# Reading a Binding Site: A Nanobody Against a RidA Family Protein

How does a binder cover a greasy, aromatic helical surface when the loops beside it offer exposed backbone groups and charged side chains? The greasy part calls for shape and hydrophobic contact; the loops call for well-placed polar partners. A nanobody facing this site must satisfy both at once.

The target is a RidA family protein from Streptomyces. Every structure here is predicted and every verdict on binding is computed from such predictions; nothing has been tested at the bench.

Target sequence: MSAVRRVSTGAPWEELFGYSRAVELPGGLVLVSGCTSVIDGEIADGTPYEQAVNSFNVAIAALKELGLDASHVVRTRMYLTHARDVDEVGRAHKELFDEVRPVASMIIVSGFVDPRLVVEVEVEAHRGDSV

Starting nanobody sequence: QVQLQESGGGLVQAGGSLRLSCAASGRIYSNMLIGWFRQAPGTEREFVAAILLSSGSTYYADSVKGRFTISIDKAKNTVYLQMNSLKPEDTAVYYCAAIIPSFSANDLRYWGQGTQVTVSS

The predicted pose of the binder on its target:
């Protein structure tokens, strides 16, 4: 019986609020929690493009802890606070995923936990290297 | 956004007590957790206690349950850590921290400067 594999940040808030950085389900589906442009607990300031790149890199790092990478990504979701940022965030997505071509959504939201954050992303991946 | 200032650290003999204070200012949210972490030399920062501002719910590491009490004075936006029955193992720099629970893979945290607590045997 395959067990669910979990990736943790080590933060006590995960146990306190009952969440994981990433999970891999039996059958190879991998889900990654929302990621923002926060590095070592601090906002990495930048343009919407730079925040999107940083956010996706956090998500990809979580996949790498499970032995996967960006080539396994099958779905992305991008949450933005401003519609004017669509082109910058779309450019970051194309540069990262142009060969992989995941299904994708871009959604305008009212905000995140800190107003300096203008992008949050989620990814779903699949361990699809069995023949 | 939120600024945190710790005070109340010092030297105390084993079995003694200290009270740490963390004054919060700036942008404070009702869903914010404010609490304490500690770090001894050569170790990772470890959780001590936290209080949820909206409900007053408290959370404690197992190592301090029954000895430490966290509380808040909402009028002063100040969180207190009452530390009783102190042991040499409690020696550390104590950091006040604030977090907004975002259920994110990379949580945003706000830190104070830290205050030294030294417990002599």
């Amino acid at each position: 019986m395959s067990a669910v594999r979990r990736v943790s940040t080590g933060a006590p808030w995960e146990e306190l609020f009952g969440y994981s950085r990433a999970v891999e389900l039996p059958g190879g589906l991998v889900l990654v929690s929302g990621c923002t442009s926060v590095i070592d607990g601090e906002i990495a300031d930048g343009t919407p493009y730079e925040q999107a790149v940083n956010s996706f890199n956090v998500a990809i790092a979580a996949l790498k802890e499970l032995g996967l990478d960006a080539s396994h990504v099958v779905r992305t979701r991008m949450y933005l606070t401003h519609a004017r940022d669509v082109d910058e965030v779309g450019r970051a997505h194309k540069e990262l995923f142009d060969e992989v071509r995941p299904v994708a959504s871009m959604i305008i939201v009212s905000g995140f936990v800190d107003p300096r954050l203008v992008v949050e992303v989620e990814v779903e991946a699949h361990r699809g290297d069995s023949v | 956004q939120v600024q945190l200032q710790e005070s109340g650290g010092g030297l105390v003999q084993a079995g003694g007590s200290l009270r740490l204070s963390c004054a919060a200012s700036g942008r404070i949210y009702s869903n914010m957790l404010i609490g304490w972490f500690r770090q001894a030399p050569g170790t990772e920062r470890e959780f001590v206690a936290a209080i949820l501002l909206s409900s007053g719910s408290t959370y404690y590491a197992d190592s301090v349950k029954g000895r430490f009490t966290i509380s808040i004075d909402k009028a002063k936006n100040t969180v207190y850590l009452q530390m009783n029955s102190l042991k040499p193992e409690d020696t550390a720099v104590y950091y006040c921290a604030a977090i907004i629970p975002s259920f994110s893979a990379n949580d945003l945290r706000y830190w104070g400067q830290g205050t030294q607590v030294t417990v002599s045997s």

Nanobody residues are numbered sequentially along the chain shown. In the starting model, the binder's Leu33 (CDR1), Phe37 (framework) and Ile99 (CDR3) lie against the target's Trp13, while CDR3 also reaches the loops around the target's Gly34, Thr36, Gly41 and Asp114. This design is the first incumbent.

## 1. Isoleucine in place of Leu108

Leu108, in CDR3, packs against the target's Val38, Glu42, Ile43 and Asp114. What happens when its branch point moves but its size and greasiness stay the same?

Prediction: the substitution is predicted to be neutral, and the incumbent stays. Ile108 keeps only the contact with the target's Ile43, while the binder's Asn106 picks up Val38. Probably the two side chains are similar enough to serve equally well.

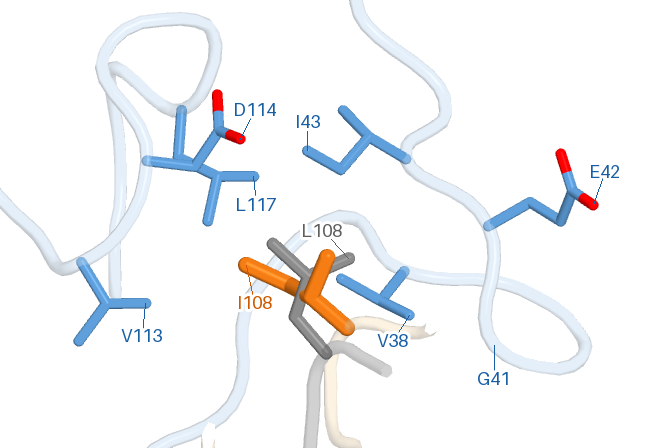
Isoleucine in place of Leu108, with the old side chain in gray, the new one in orange and target residues including Val38, Ile43 and Asp114 in blue. Only one of the repeated predictions is pictured each time, with dashes for its possible hydrogen bonds; only those that persist from model to model count as bonds in the text.

## 2. Alanine in place of Ile99

Ile99, in CDR3, packs on the target's Trp13. Does trimming it to a single methyl group matter?

Prediction: this variant is expected to bind about as well as the incumbent, which is kept. Ala99 still touches Trp13, though the binder's Leu108 loses Asp114. Perhaps neighboring greasy residues cover Trp13 well enough to spare the missing bulk.

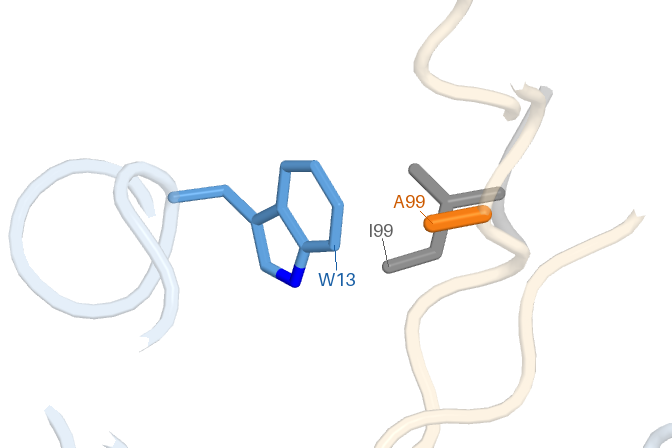
Alanine in place of Ile99, shown with the target's Trp13.

## 3. Valine in place of Tyr29

Tyr29, in CDR1, only grazes the target's Val113 and Pro115. Is its aromatic ring needed at this edge?

Prediction: neutral again, with no change of incumbent. Val29 makes no lasting contact with the target, and the binder's Phe37 lets go of Pro12. Since Tyr29 contributes little contact to begin with, there is likely little to lose.

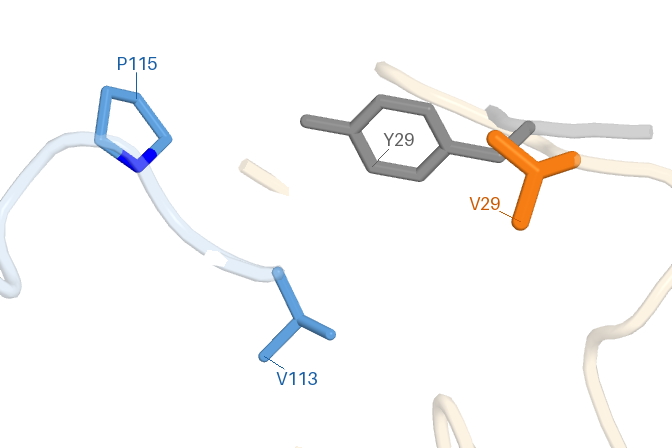
Valine in place of Tyr29, shown with the target's Val113 and Pro115.

## 4. Methionine in place of Leu33, tryptophan in place of Ser102, methionine in place of Ser104

Leu33 packs on the target's Trp13 and Phe17. In CDR3, Ser102 packs on Val113, and Ser104 lightly meets Tyr19, Ser33 and Gly34. Can three larger side chains fit here together?

Prediction: the combined variant is expected to be a weaker binder, so the incumbent holds. The model does not place the new side chains reliably, so no new contacts can be read. Crowding from the added bulk is a plausible cause, but the three substitutions cannot be separated.

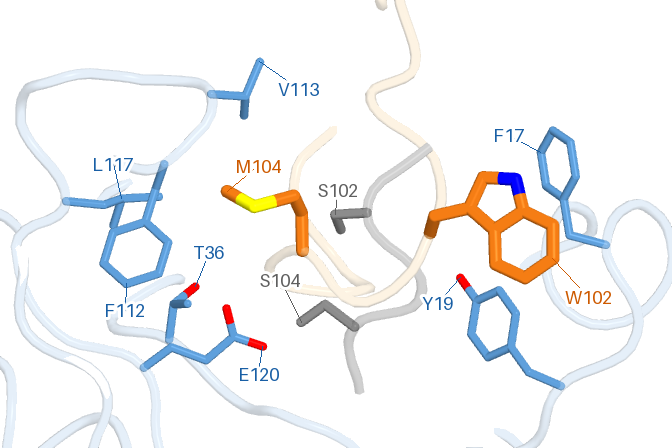
Methionine in place of Ser104 and tryptophan in place of Ser102, shown with target residues including Phe17, Tyr19, Thr36 and Val113.

## 5. Valine in place of Pro101

Pro101, in CDR3, packs on the target's Phe17. What does a branched, greasy side chain do in place of the proline ring?

Prediction: the substitution is predicted to improve binding, and the variant becomes the incumbent. Val101 reaches Trp13 and Tyr19 as well as Phe17. Asn106 gains Val38, while Phe37 loses Pro12. The wider hydrophobic contact with the target's aromatic residues probably helps.

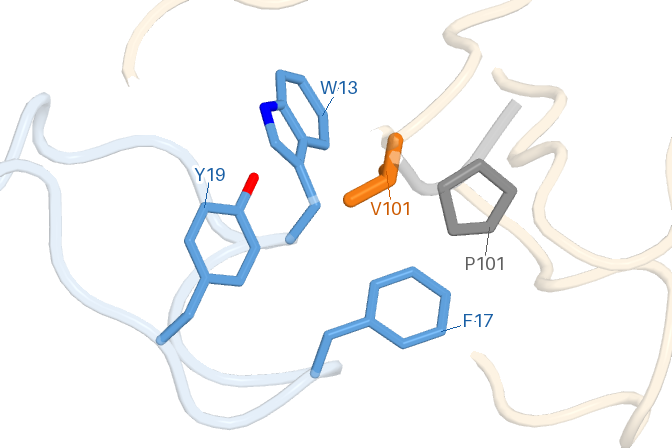
Valine in place of Pro101, shown with the target's Trp13, Phe17 and Tyr19.

## 6. Asparagine in place of Asp107, isoleucine in place of Leu108, tyrosine in place of Arg109

In the incumbent, Asp107 packs on the target's Trp13 and hydrogen-bonds to Trp13 and Tyr19. Leu108 packs on Glu42, Ile43 and Asp114. Arg109 packs on Gly41 and pairs with it backbone to backbone. How does this CDR3 stretch fare after losing both a negative and a positive charge?

Prediction: the variant is expected to be a stronger binder, and all three substitutions are carried forward. Asn107 keeps its packing on Trp13 and its hydrogen bond to Tyr19. Ile108 meets Val38 and Ile43. Tyr109 packs on and hydrogen-bonds to Trp13 while keeping the backbone pairing with Gly41. Elsewhere, Phe47 gains Trp13, Leu52 loses Phe17 and Asn106 loses Val58. Tyrosine's new aromatic and polar contact may contribute, but the gain belongs to the set.

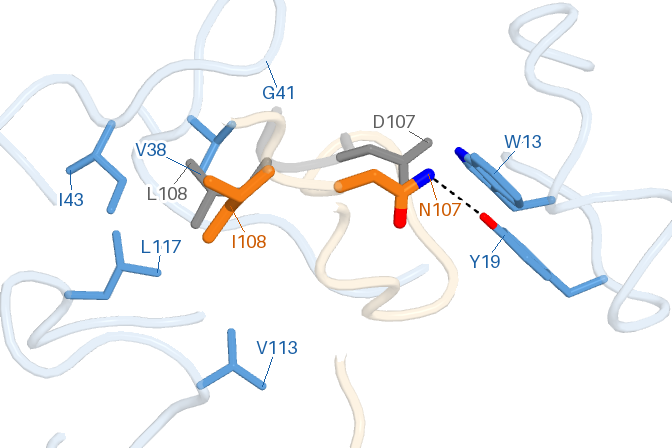
Isoleucine in place of Leu108 and asparagine in place of Asp107, shown with target residues including Trp13, Tyr19, Val38 and Ile43.

## 7. Arginine in place of Phe103, lysine in place of Ala105, aspartate in place of Tyr110

Phe103 packs on the target's Phe17 and Tyr19, Ala105 sits against Arg21, and Tyr110 hydrogen-bonds to Asp114. Can CDR3 carry three new charges at these places?

Prediction: the combination is predicted to be strongly deleterious, and the incumbent remains. None of the new side chains has a trustworthy position. Two of them would put like charges near each other, lysine by Arg21 and aspartate by Asp114, a likely problem, though no single substitution can be blamed.

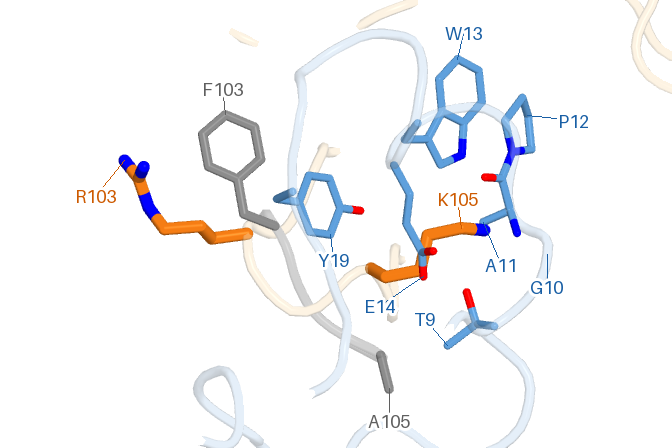
Lysine in place of Ala105 and arginine in place of Phe103, laid onto the earlier design's pose, with target residues including Pro12, Trp13 and Tyr19.

## 8. Histidine in place of Asn31

Asn31, in CDR1, makes only slight contact with the target's Val113. Would a larger, still polar ring do more?

Prediction: the substitution is predicted to be beneficial, and His31 joins the incumbent. Its side chain now hydrogen-bonds to the backbone of Val113, a polar contact that likely accounts for some of the gain.

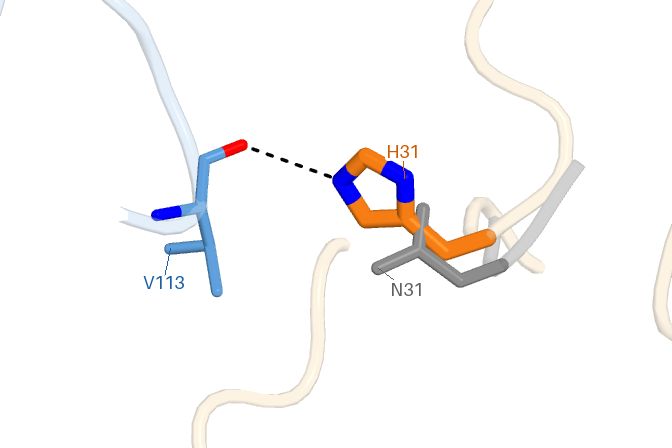
Histidine in place of Asn31, shown with the target's Val113.

## 9. Aspartate in place of His31, tyrosine in place of Ser104, leucine in place of Asn106

His31 hydrogen-bonds to the backbone of Val113, Ser104 to that of Gly34, and Asn106 to that of Thr36. Asn106 also packs on Cys35, Thr36 and Val38. What if all three of these polar side chains are exchanged?

Prediction: this is expected to be a much weaker binder, and the incumbent is unchanged. The new side chains cannot be placed with confidence. Disturbing three hydrogen-bonding positions at once may be costly, but the share of each is unknown.

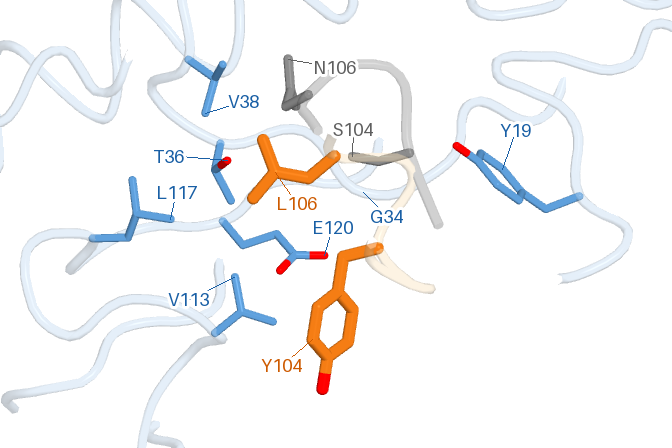
Leucine in place of Asn106 and tyrosine in place of Ser104, shown with target residues including Tyr19, Gly34, Thr36 and Val38.

## 10. Valine in place of Ala50, threonine in place of Ser102, glutamate in place of Phe103

Ala50, in CDR2, just brushes the target's Trp13. Ser102 packs on Val113, and Phe103 on Phe17 and Tyr19. Two of these changes are modest in size; the third swaps an aromatic ring for a negative charge. What is the net effect?

Prediction: the variant is predicted to impair binding severely, leaving the incumbent in place. Again, the new contacts are too uncertain to interpret. A charge facing Phe17 and Tyr19 is a reasonable suspect, not an isolated cause.

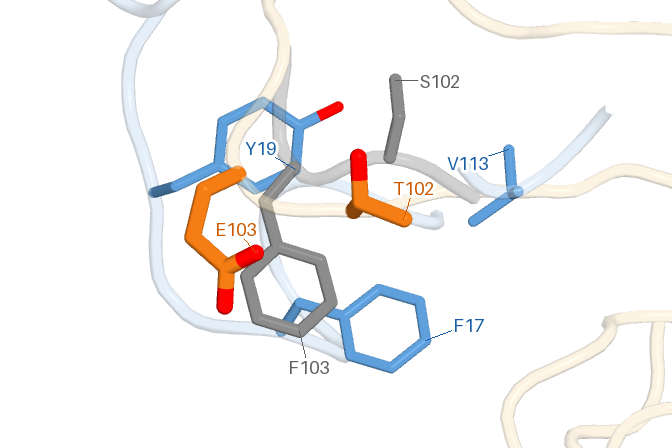
Glutamate in place of Phe103 and threonine in place of Ser102, shown with the target's Phe17, Tyr19 and Val113.

## 11. Isoleucine in place of Asn106

Asn106 packs on the target's Cys35, Thr36 and Val38 and hydrogen-bonds to the backbone of Thr36. Can hydrophobic contact replace that polar one?

Prediction: the substitution is predicted to be deleterious, so Asn106 stays in the incumbent. Ile106 packs on Val38 and Val58, and Ala105 gains a backbone pairing with Gly34. These gains do not explain the loss; a bulky, greasy side chain may simply suit this spot poorly.

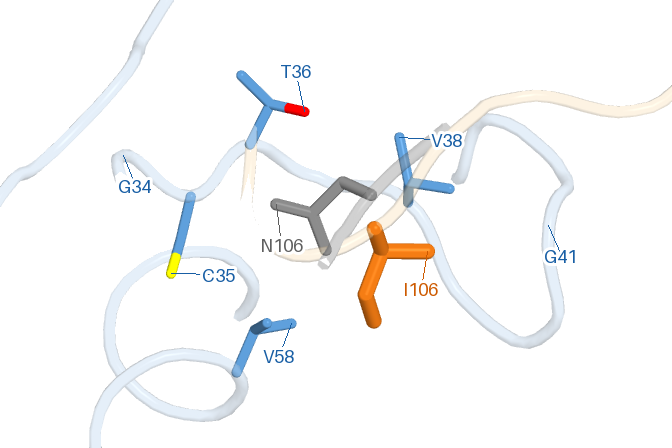
Isoleucine in place of Asn106, shown with target residues including Cys35, Thr36, Val38 and Val58.

## 12. Tyrosine in place of Phe103, glycine in place of Asn106

Phe103 packs on the target's Phe17 and Tyr19. Asn106 has the same contacts as in the previous question. One substitution adds a hydroxyl group; the other removes a side chain entirely. Where does the balance fall?

Prediction: the pair is expected to make a stronger binder, and both substitutions enter the incumbent. Tyr103 retains Phe17 and Tyr19, while Gly106 only skims Thr36 and Val38. The listed contacts do not explain the gain, nor show which substitution supplies it.

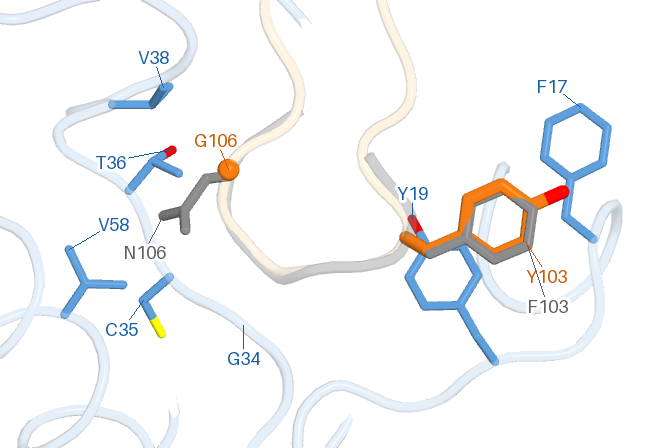
Tyrosine in place of Phe103 and glycine in place of Asn106, shown with target residues including Phe17, Tyr19, Thr36 and Val38.

## 13. Leucine in place of Tyr29

Tyr29 now has marginal contact with the target's Asp114 and Pro115. Does a flexible greasy side chain change anything?

Prediction: binding is predicted to be essentially unaffected, and the incumbent is retained. Leu29 grazes Val113, and the binder's Tyr110 loses its hydrogen bond to Asp114. Position 29 probably lies too far out on the edge to matter much.

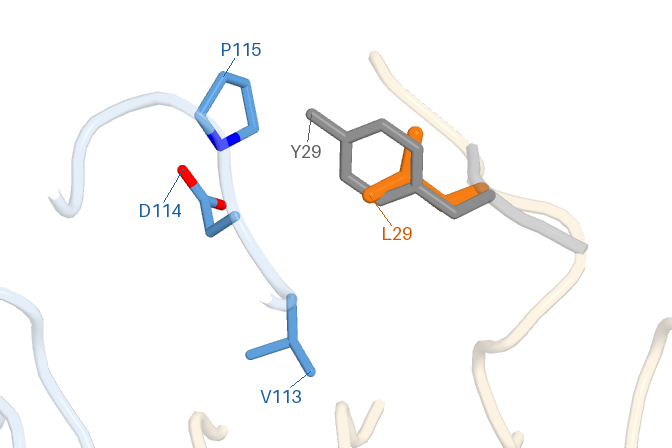
Leucine in place of Tyr29, shown with the target's Val113, Asp114 and Pro115.

## 14. Glycine in place of Tyr103

Tyr103 packs on the target's Phe17 and Tyr19. How much depends on this one side chain?

Prediction: the variant is expected to be a far weaker binder, and the incumbent stands. Gly103 makes a hydrogen bond to Ser33 through its own backbone, but the packing on Phe17 and Tyr19 is gone. Losing the aromatic ring is the likely reason.

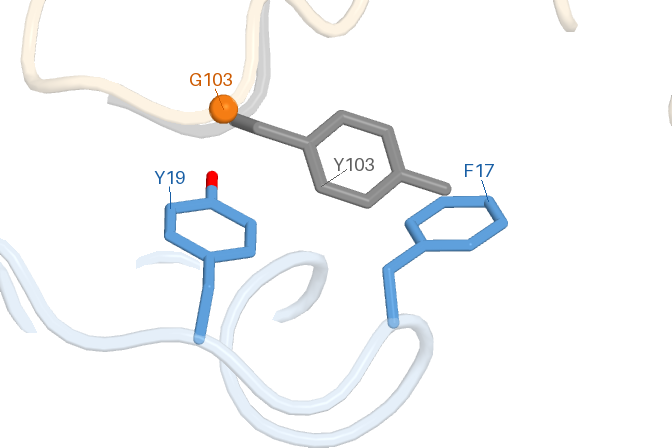
Glycine in place of Tyr103, shown with the target's Phe17 and Tyr19.

## 15. Leucine in place of Tyr109

Tyr109 hydrogen-bonds to the target's Trp13 and pairs with Gly41 through the backbone. Is a greasy side chain without a polar group enough?

Prediction: strongly deleterious, with Tyr109 kept in the incumbent. Leu109 preserves the backbone pairing but not the bond to Trp13. Leucine has neither tyrosine's hydroxyl nor its ring, and that probably matters here.

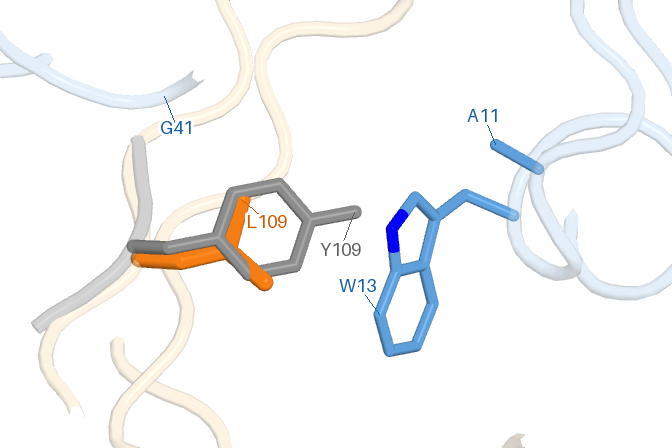
Leucine in place of Tyr109, shown with the target's Ala11, Trp13 and Gly41.

## 16. Arginine in place of Leu33

Leu33 packs on the target's Trp13 and Phe17. Can a long, positively charged side chain take over?

Prediction: the substitution is predicted to impair binding, and the incumbent is not replaced. Arg33 still touches both residues, but Phe37 and Ala50 lose Trp13, and Tyr59 loses Leu16. A charge probably fits badly within this hydrophobic cluster.

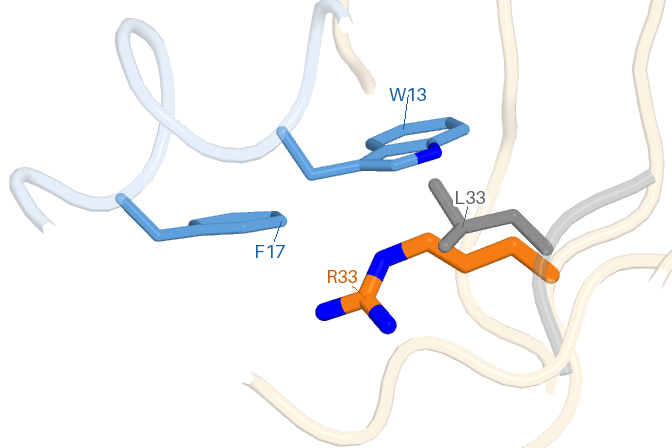
Arginine in place of Leu33, shown with the target's Trp13 and Phe17.

## The overall best design

The best design is the variant from question 12. Relative to the start it carries His31, Val101, Tyr103, Gly106, Asn107, Ile108 and Tyr109, and it is predicted to be a much stronger binder.

Final nanobody sequence: QVQLQESGGGLVQAGGSLRLSCAASGRIYSHMLIGWFRQAPGTEREFVAAILLSSGSTYYADSVKGRFTISIDKAKNTVYLQMNSLKPEDTAVYYCAAIIVSYSAGNIYYWGQGTQVTVSS

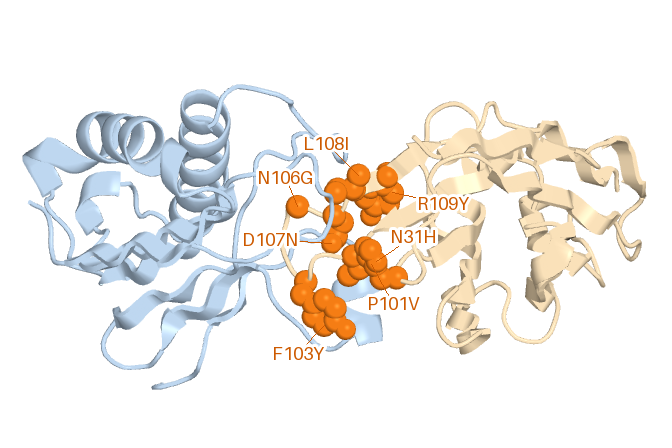
The whole final complex, with the target in pale blue, the binder in pale orange and the side chains that differ from the start as orange spheres.

## What this target wants from a binder

The predictions favor a hydrophobic core facing the target's Trp13, Leu16 and Phe17, edged with selected polar contacts. Position 33 favors leucine; arginine there is predicted to hurt. Position 101 favors valine over proline. Position 103 appears to need an aromatic ring: phenylalanine and tyrosine both serve, whereas glycine is predicted to be very costly.

Tyrosine at 109 looks equally important, since leucine fares far worse. Its arrival came alongside Asn107 and Ile108, so the value of asparagine at 107 is not isolated. At 108, leucine and isoleucine look interchangeable in the starting design. At 31, histidine is favored for its bond to the backbone of Val113.

Position 106 disfavors isoleucine. Glycine is accepted there together with Tyr103, so the asparagine's hydrogen bond does not seem indispensable. Positions 29 and 99 tolerate the smaller greasy residues tried.

What to avoid, on these predictions, is charge within the hydrophobic cluster and bulky, greasy side chains at 106. New charges beside the target's Arg21 or Asp114, and large residues at 102 and 104, appear only in failed combinations, so those warnings remain tentative.